# Mutating an antibody Fv against archaeal Gar1

The surface in question is a patch of β-strands and loops where charged side chains lie among aliphatic and aromatic ones. It belongs to archaeal Gar1, a protein of the H/ACA RNA-protein complex.

Target sequence: MQFLGNVQEVTVDGKLVVRATFTPKPRDRVWDNRKKLIGYIVRIFGPVDSPYVTVEPTGDTSLLSVAGRQVYIDGVDDHGKTKGRGRGDNPLPGMQQRTSSQGL

Starting Fv: VH: EVQLVESGGGLVQPGKSLKLSCEASGFILSEYKLHWVRQAPGRGLESVAYIIGLYGRTKYADAVKGRFTVSRDNAKNLLFLQMNILKSEDTAMYYCARLGNDTAYWGQGTMVTVSS VL: DIQMTQSPSSLPASLGDRVTINCQASQDTSAPWNWYQQKPGKAPKLLIYYDDNLEDGVPSRFSGSGSGRDSSFTISSLESEDIGSYYCQQFYDGMVTFGPGTKLEIK

Co-folded model of the target and the binder:
């Protein structure tokens, strides 16, 4: 999983706004750090190098508790990139410590 | 325990109105997206509407848009479906549901029959 | 809007048969596929979520799969308690969307 960003806010129509660390694709699945499905990418807008994305949440996502939550995209990366090296021999513990490095 | 209980179904004539209620327990309605789903006798499941968020944003299926209105009373944890200008094709069992990615909560439904 | 097809619409089968039900969406939503069972006079019951995960208490003879626009649901050995209707499901544009259903009958 690749770190997308934190949920900044919930819009009046119930979408999640994330300031993204990379550009995802529309309809990418969005997960929390426990592999719970949060929703899907709907729109991408704003600055080219740090876009905003909107996420359509699933019916199991609490709209009051989701703000600030770290969210992720299902992605393929290089073999053993950050999961087991000096950046994170332990990518699981690094998830809270290394959110900026996409330590999943 | 999460529970949903529908009420207010019955027999009505075409062109009349009916209001359904759904009582939720075990969770706070305004924290989740809530759905109305219907099923005509011998037919499949059809989404009717949802309501979401603290301010109650709604969306409707095309077949009911402009005739049906979802509302809620957050203090009483009640969800409503106001059905106006009822047609024979609105005859169905109506379910209130909270649907998630690894769980689903359904009421037992309330039957609405629209007949002359 | 998304259109969903589900086949077969009616499925008579014998006890012990392997049965398979298929769904297809009109477009690839990348959304997970869920499967519901509905007994006559009862609310729908979630069986399969996230393409291939069994809900708690669901027998291991049930299985599912999902890939792109397609999903498949299988009962490996049909039992009498499996009669009912089966629906595939996805979320699309915030709305819950169901396939048209399959009525499973024991011969």
């Amino acid at each position: 999983m690749q770190f997308l960003g934190n949920v900044q806010e919930v819009t009046v129509d119930g979408k999640l706004v994330v300031r993204a660390t990379f550009t995802p694709k529309p309809r990418d699945r969005v997960w929390d750090n426990r592999k719970k499905l949060i929703g899907y990418i709907v729109r991408i807008f704003g600055p080219v190098d740090s876009p905003y994305v909107t996420v359509e949440p699933t019916g199991d996502t609490s709209l009051l508790s989701v703000a600030g939550r770290q969210v992720y995209i299902d992605g393929v990366d290089d073999h053993g990139k950050t999961k087991g090296r000096g950046r994170g021999d332990n990518p699981l513990p690094g998830m809270q410590q290394r959110t900026s490095s996409q330590g999943l | 325990e999460v529970q949903l209980v529908e009420s207010g179904g019955g027999l009505v004539q075409p062109g009349k109105s009916l209001k359904l209620s759904c009582e939720a327990s075990g969770f706070i309605l305004s924290e989740y997206k809530l759905h109305w789903v219907r099923q005509a006798p011998g037919r499949g499941l059809e989404s009717v509407a949802y309501i979401i968020g603290l301010y109650g944003r709604t969306k409707y299926a095309d077949a009911v848009k402009g005739r049906f209105t979802v509302s809620r009373d957050n203090a009483k944890n009640l969800l409503f479906l106001q059905m106006n200008i009822l047609k024979s094709e609105d005859t169905a069992m109506y379910y209130c549901a909270r649907l998630g990615n690894d769980t689903a909560y359904w009421g037992q439904g309330t039957m609405v029959t629209v007949s002359s | 809007d998304i259109q969903m097809t589900q086949s077969p619409s009616s499925l008579p089968a014998s006890l012990g048969d392997r049965v398979t039900i298929n769904c297809q969406a009109s477009q690839d939503t990348s959304a997970p596929w869920n499967w519901y069972q509905q007994k006559p006079g009862k609310a729908p019951k979630l069986l399969i979520y996230y393409d291939d995960n069994l809900e708690d208490g669901v027998p291991s003879r049930f299985s599912g799969s999902g890939s792109g626009r397609d999903s498949s649901f299988t009962i490996s050995s049909l039992e009498s308690e499996d009669i009912g209707s089966y629906y595939c499901q996805q979320f699309y544009d915030g709305m819950v969307t169901f396939g048209p259903g399959t009525k499973l009958e024991i011969k």

HC and LC mark the antibody's heavy and light chains, and numbering runs sequentially along each chain. All structures and binding changes here are computed, and none is measured in the lab. Each candidate is built on and compared with the working design, the best so far. Initially that is the starting Fv, which the modelling cannot place reliably on Gar1.

## HC Y32R/N101D

This candidate puts a positive charge in CDR-H1 and a negative one in CDR-H3, replacing residues with no dependable contacts. Predicted binding is weaker. Its placement is uncertain too, so the structure offers no explanation.

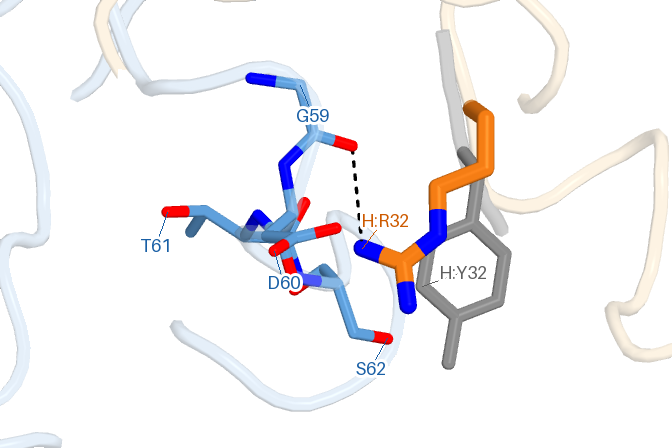
HC Y32R near Gar1 G59, D60, T61 and S62, with the old side chain in gray, the new one in orange and target residues in blue. Each close-up shows one of several predicted models, with close polar atoms joined by dashes; the text goes by what most predictions agree on, which may be fewer bonds.

## HC K33W/L99S

A CDR-H1 lysine becomes a bulky aromatic, and a CDR-H3 leucine becomes small and polar. Neither has a known partner. The pair is predicted to be damaging, and no clear binding mode emerges.

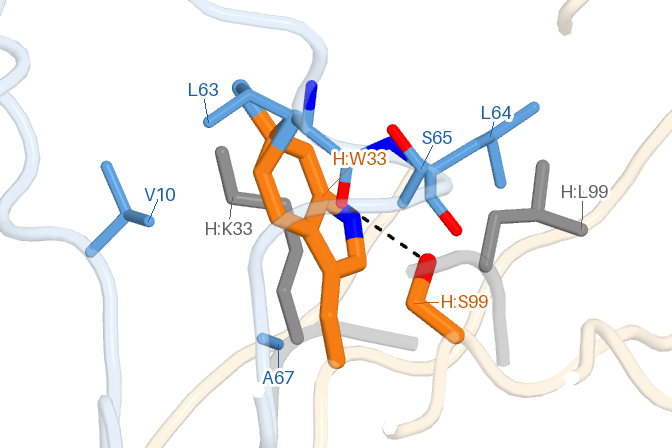
HC K33W/L99S with Gar1 V10, L63, L64, S65 and A67, the old binder overlaid on the new pose.

## HC Y32D and LC D51E

Here the CDR-H1 tyrosine turns acidic, while an acid in CDR-L2 grows by one carbon. The original contacts are unknown. Predicted binding weakens, with the complex still unresolved, so the starting Fv stays.

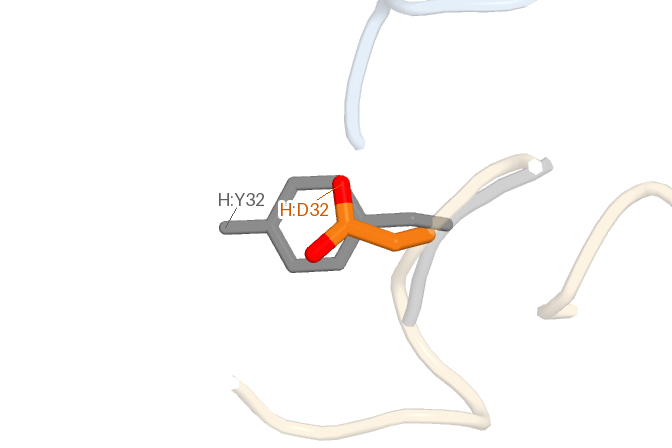
HC Y32D, the old binder overlaid on the new pose, with no target residue close enough to draw.

## HC G100L

Leucine replaces a CDR-H3 glycine that has no established contact. The mutation is predicted to be damaging. The loop may need glycine's flexibility or small size, though there is no trustworthy geometry to check.

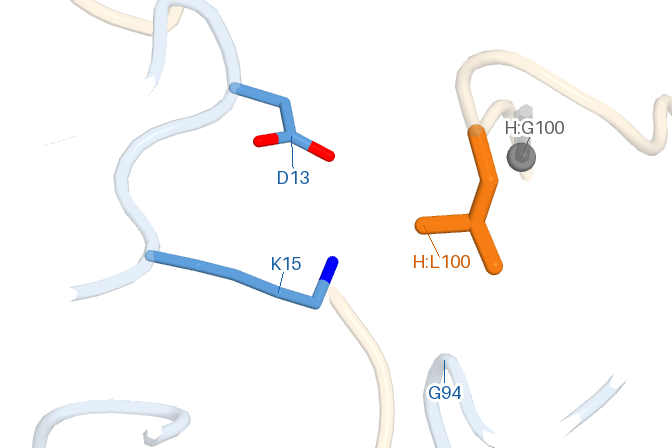
HC G100L with Gar1 D13, K15 and G94, the old binder overlaid on the new pose.

## HC Y50G/R98T and LC T29V

These mutations remove a CDR-H2 ring, a CDR-H3 charge and a CDR-L1 hydroxyl, none with a defined partner. Together they give weaker predicted binding. The docking remains too uncertain to say why.

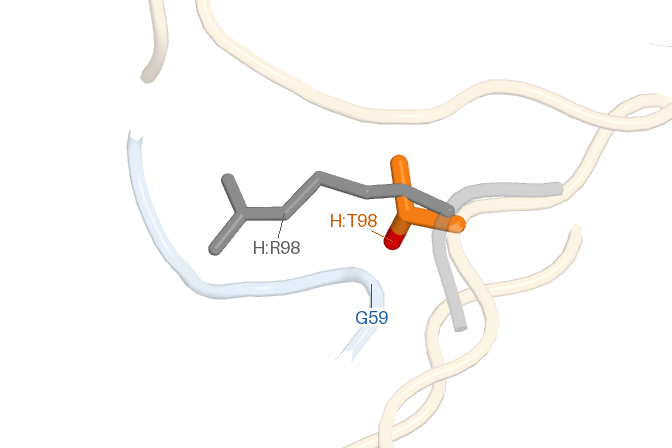
HC R98T with Gar1 G59, the old binder overlaid on the new pose.

## HC E31V and LC D51N

Two acids with unknown contacts, in CDR-H1 and CDR-L2, become neutral. The combination is predicted to be damaging, and again yields no credible complex.

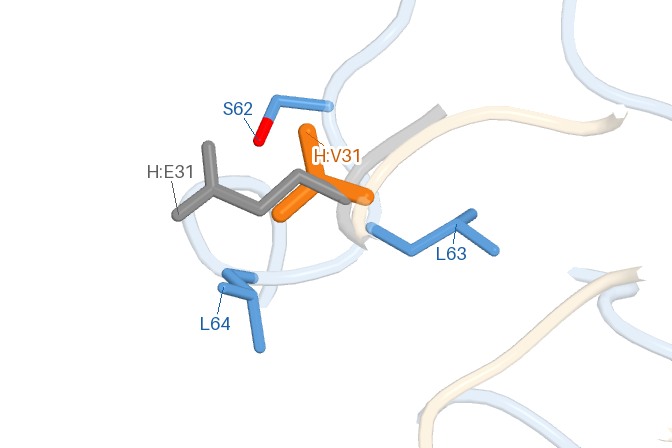
HC E31V with Gar1 S62, L63 and L64.

## HC Y32H/R57K and LC T29S

These swaps keep a ring in CDR-H1, a positive charge in CDR-H2 and a hydroxyl in CDR-L1, at positions with no assigned contacts. They are predicted to be tolerated, with binding about unchanged. Their conservative chemistry may explain that, but placement stays doubtful and they are not kept.

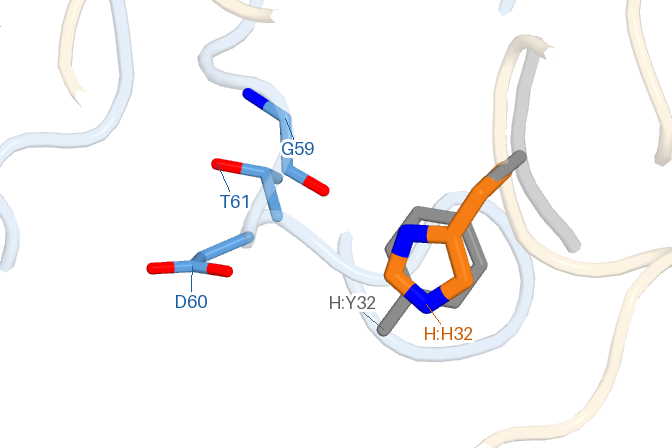
HC Y32H with Gar1 G59, D60 and T61, the old binder overlaid on the new pose.

## HC L99I/G100M

In CDR-H3, leucine becomes its β-branched isomer and glycine gains a long side chain. What the originals touch is unclear. Predicted binding comes out weaker, without a reliable structure. This echoes HC G100L, although either mutation could be responsible.

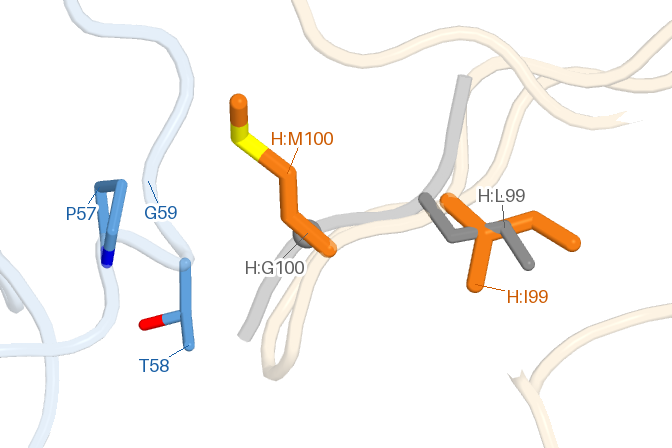
HC L99I/G100M with Gar1 P57, T58 and G59, the old binder overlaid on the new pose.

## HC Y32N

The CDR-H1 tyrosine, with no identifiable partner, becomes a small amide. On its own, this is predicted to be damaging. The pose remains uncertain, but a preference for a ring would fit all the substitutions here so far.

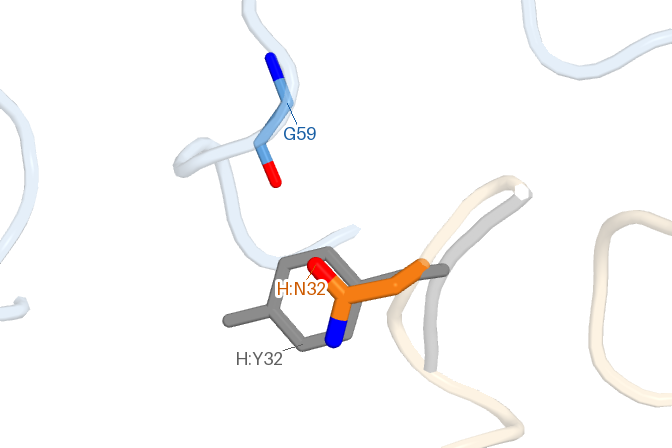
HC Y32N with Gar1 G59, the old binder overlaid on the new pose.

## LC Y50W/D51T/Y92R

CDR-L2 gets a larger ring and loses an acid, while CDR-L3 gains an arginine. None of the old residues has a dependable contact. Predicted binding is weaker, and with no settled pose the cause is unknown.

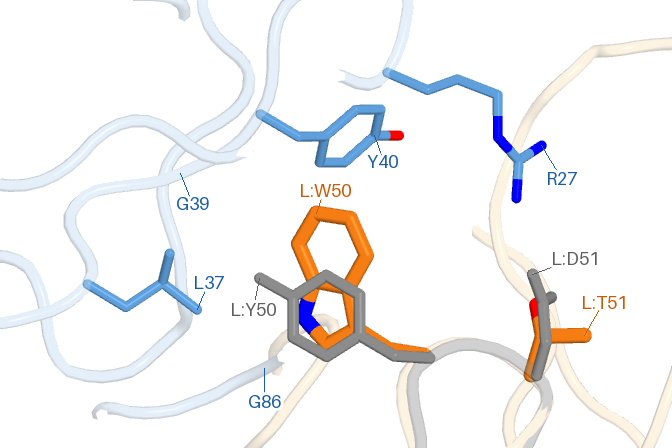
LC Y50W/D51T with Gar1 R27, L37, G39, Y40 and G86, the old binder overlaid on the new pose.

## LC S30N/A31S

Two small CDR-L1 residues with no established partners gain an amide and a hydroxyl, respectively. Predicted binding is much stronger, and this becomes the working design.

The Fv now has a well-defined pose. LC N30 hydrogen-bonds to the backbone of Gar1 R27, and the backbones of LC N30 and S31 both bond to Gar1 R29. Asparagine reaches farther than serine and may help anchor the loop, but the two mutations share the credit.

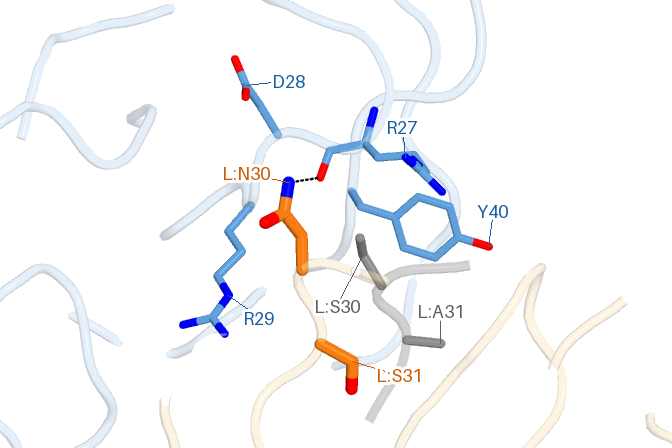
LC S30N/A31S with Gar1 R27, D28, R29 and Y40.

## HC T103S

HC T103 in CDR-H3 hydrogen-bonds to Gar1 D60, and serine keeps its hydroxyl while dropping the methyl. The mutation is predicted to be advantageous and is carried forward.

HC S103 bonds to Gar1 D60 through both side chain and backbone, and the backbones of HC N101 and D102 join in. Losing the methyl probably lets the loop wrap around this acid. That apparently outweighs bringing the negative HC D102 close to it and losing its salt bridge with HC R98. LC S31 also loses its bond to Gar1 R29, and LC F91 leaves Gar1 T58.

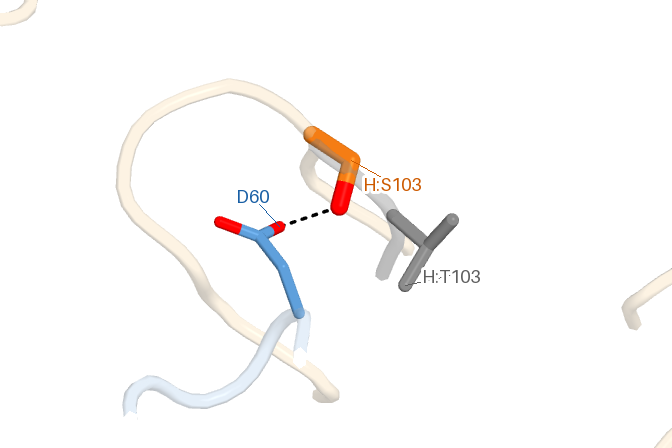
HC T103S with Gar1 D60.

## HC N101D and LC N30S/N53E

HC N101 rests against Gar1 L37, hydrogen-bonds to Y40 and offers its backbone to D60. LC N30 bonds to Gar1 R27 and R29, while LC N53 in CDR-L2 only grazes Gar1 K83. Replacing all three is predicted to be severely damaging, and the candidate is dropped.

The defined pose disappears. Reverting LC N30 may release the CDR-L1 anchor, and another acid near Gar1 D60 could be repelled, but these effects cannot be separated.

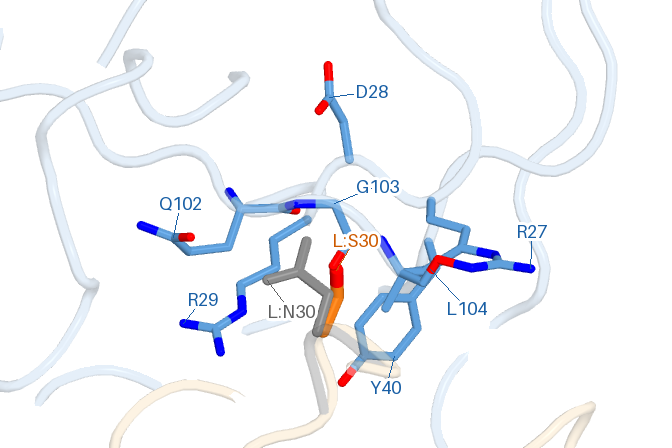
LC N30S with Gar1 R27, D28, R29, Y40, Q102, G103 and L104, the variant overlaid on the earlier design's pose.

## HC S30E

HC S30 in CDR-H1 just brushes Gar1 L63. With glutamate there, predicted binding is far weaker, so serine stays.

HC E30 lies against Gar1 L64 and the Fv shifts. HC R98 regains its salt bridge to Gar1 D60, but HC L54 and Y55 lose their backbone hydrogen bonds with Gar1 V12. An acid beside a hydrophobic patch may be a poor fit, with the cost spreading to CDR-H2.

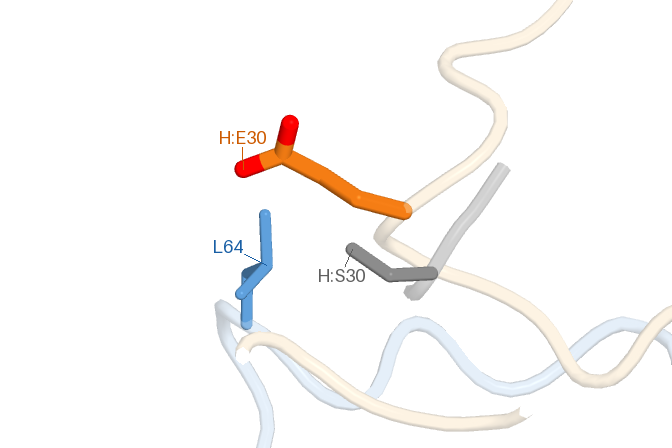
HC S30E with Gar1 L64.

## HC S30R/Y55T and LC P32L

HC S30 again starts at the edge of Gar1 L63. HC Y55 in CDR-H2 sits against Gar1 V12 and shares a backbone hydrogen bond with it, while LC P32 in CDR-L1 contacts Gar1 L37. With all three replaced, predicted binding is stronger, giving a new working design.

The pose adjusts, and LC L32 nestles against Gar1 R29, W31 and L37. Its backbone bonds to Gar1 Y40, plausibly because leucine has the NH that proline lacks. HC T55 still contacts Gar1 V12 and bonds to its backbone through the hydroxyl, while HC R30 hardly reaches Gar1 L64. The leucine's wider packing is an attractive explanation, but it is never tested alone.

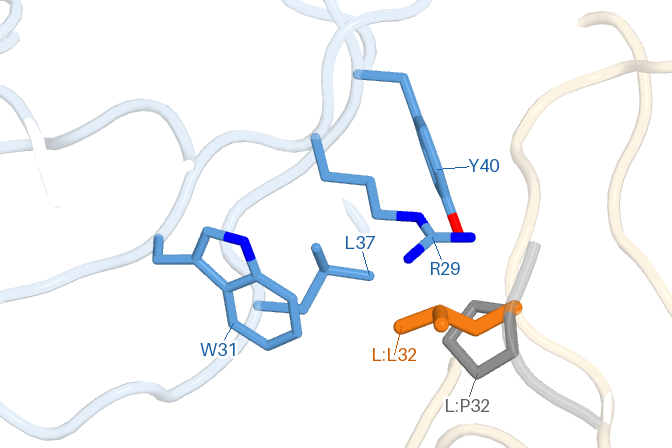
LC P32L with Gar1 R29, W31, L37 and Y40.

## HC Y32L/L99F/G100K

HC Y32 lies against Gar1 T61 and S62. HC L99 skims Gar1 G59, and HC G100 skims both G59 and D60. The three mutations are predicted to be strongly damaging and are discarded.

The new contacts look appealing: HC K100 forms a salt bridge with Gar1 D60, HC L32 touches that acid, and HC F99 pairs backbones with Gar1 G59. However, the Fv moves, breaking the hydrogen bonds from HC N101 to Gar1 Y40 and D60, and from HC E31 to Gar1 S62. The added bulk may disrupt more than the salt bridge repays.

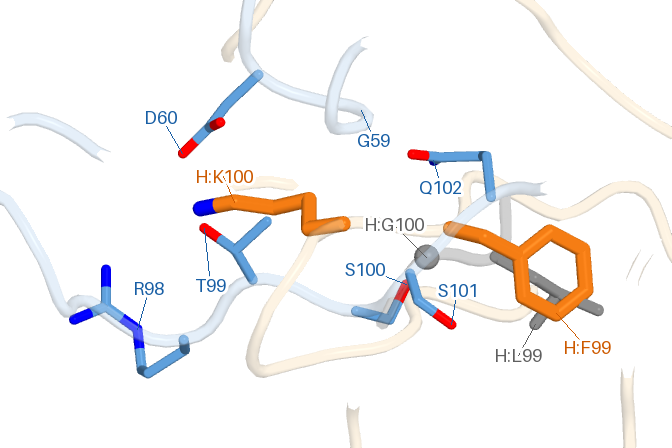
HC L99F/G100K with Gar1 G59, D60, R98, T99, S100, S101 and Q102.

## What Gar1 wants from a binder

The best design carries HC S30R/Y55T/T103S and LC S30N/A31S/P32L. Its interface is modelled with confidence, and its predicted binding is much stronger than the starting Fv's.

Final Fv: VH: EVQLVESGGGLVQPGKSLKLSCEASGFILREYKLHWVRQAPGRGLESVAYIIGLTGRTKYADAVKGRFTVSRDNAKNLLFLQMNILKSEDTAMYYCARLGNDSAYWGQGTMVTVSS VL: DIQMTQSPSSLPASLGDRVTINCQASQDTNSLWNWYQQKPGKAPKLLIYYDDNLEDGVPSRFSGSGSGRDSSFTISSLESEDIGSYYCQQFYDGMVTFGPGTKLEIK

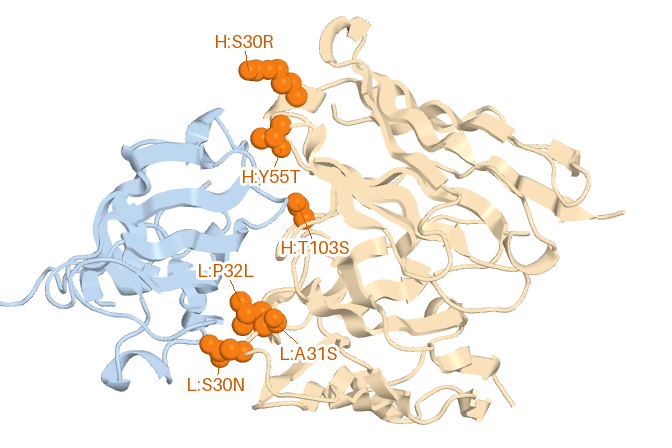
The final complex, with Gar1 in pale blue, the Fv in pale orange and side chains that differ from the start as orange spheres.

On the light chain, the predictions favor an amide at LC N30 to bond with Gar1 R27 and R29. Hydrophobic bulk at LC L32 and Y50 covers Gar1 W31 and L37.

In CDR-H3, they favor a small hydroxyl at HC S103 and backbone donors around Gar1 D60, with the neutral amide of HC N101 reaching Gar1 Y40. A ring at HC Y32 suits Gar1 T61 and S62.

Other contacts appear in the model without being tested singly. HC L54 covers Gar1 V10, L63 and L64, HC T55 bonds to Gar1 V12, and HC E31 bonds to Gar1 S62 and L63. Salt bridges join HC K33, R57 and D102 to Gar1 E56, D13 and K36, respectively.

The predictions argue against glutamate in place of HC S30, a bulky replacement for HC G100 and, less directly, an acid in place of HC N101. They also disfavor gaining a salt bridge to Gar1 D60 at the expense of the surrounding hydrogen bonds.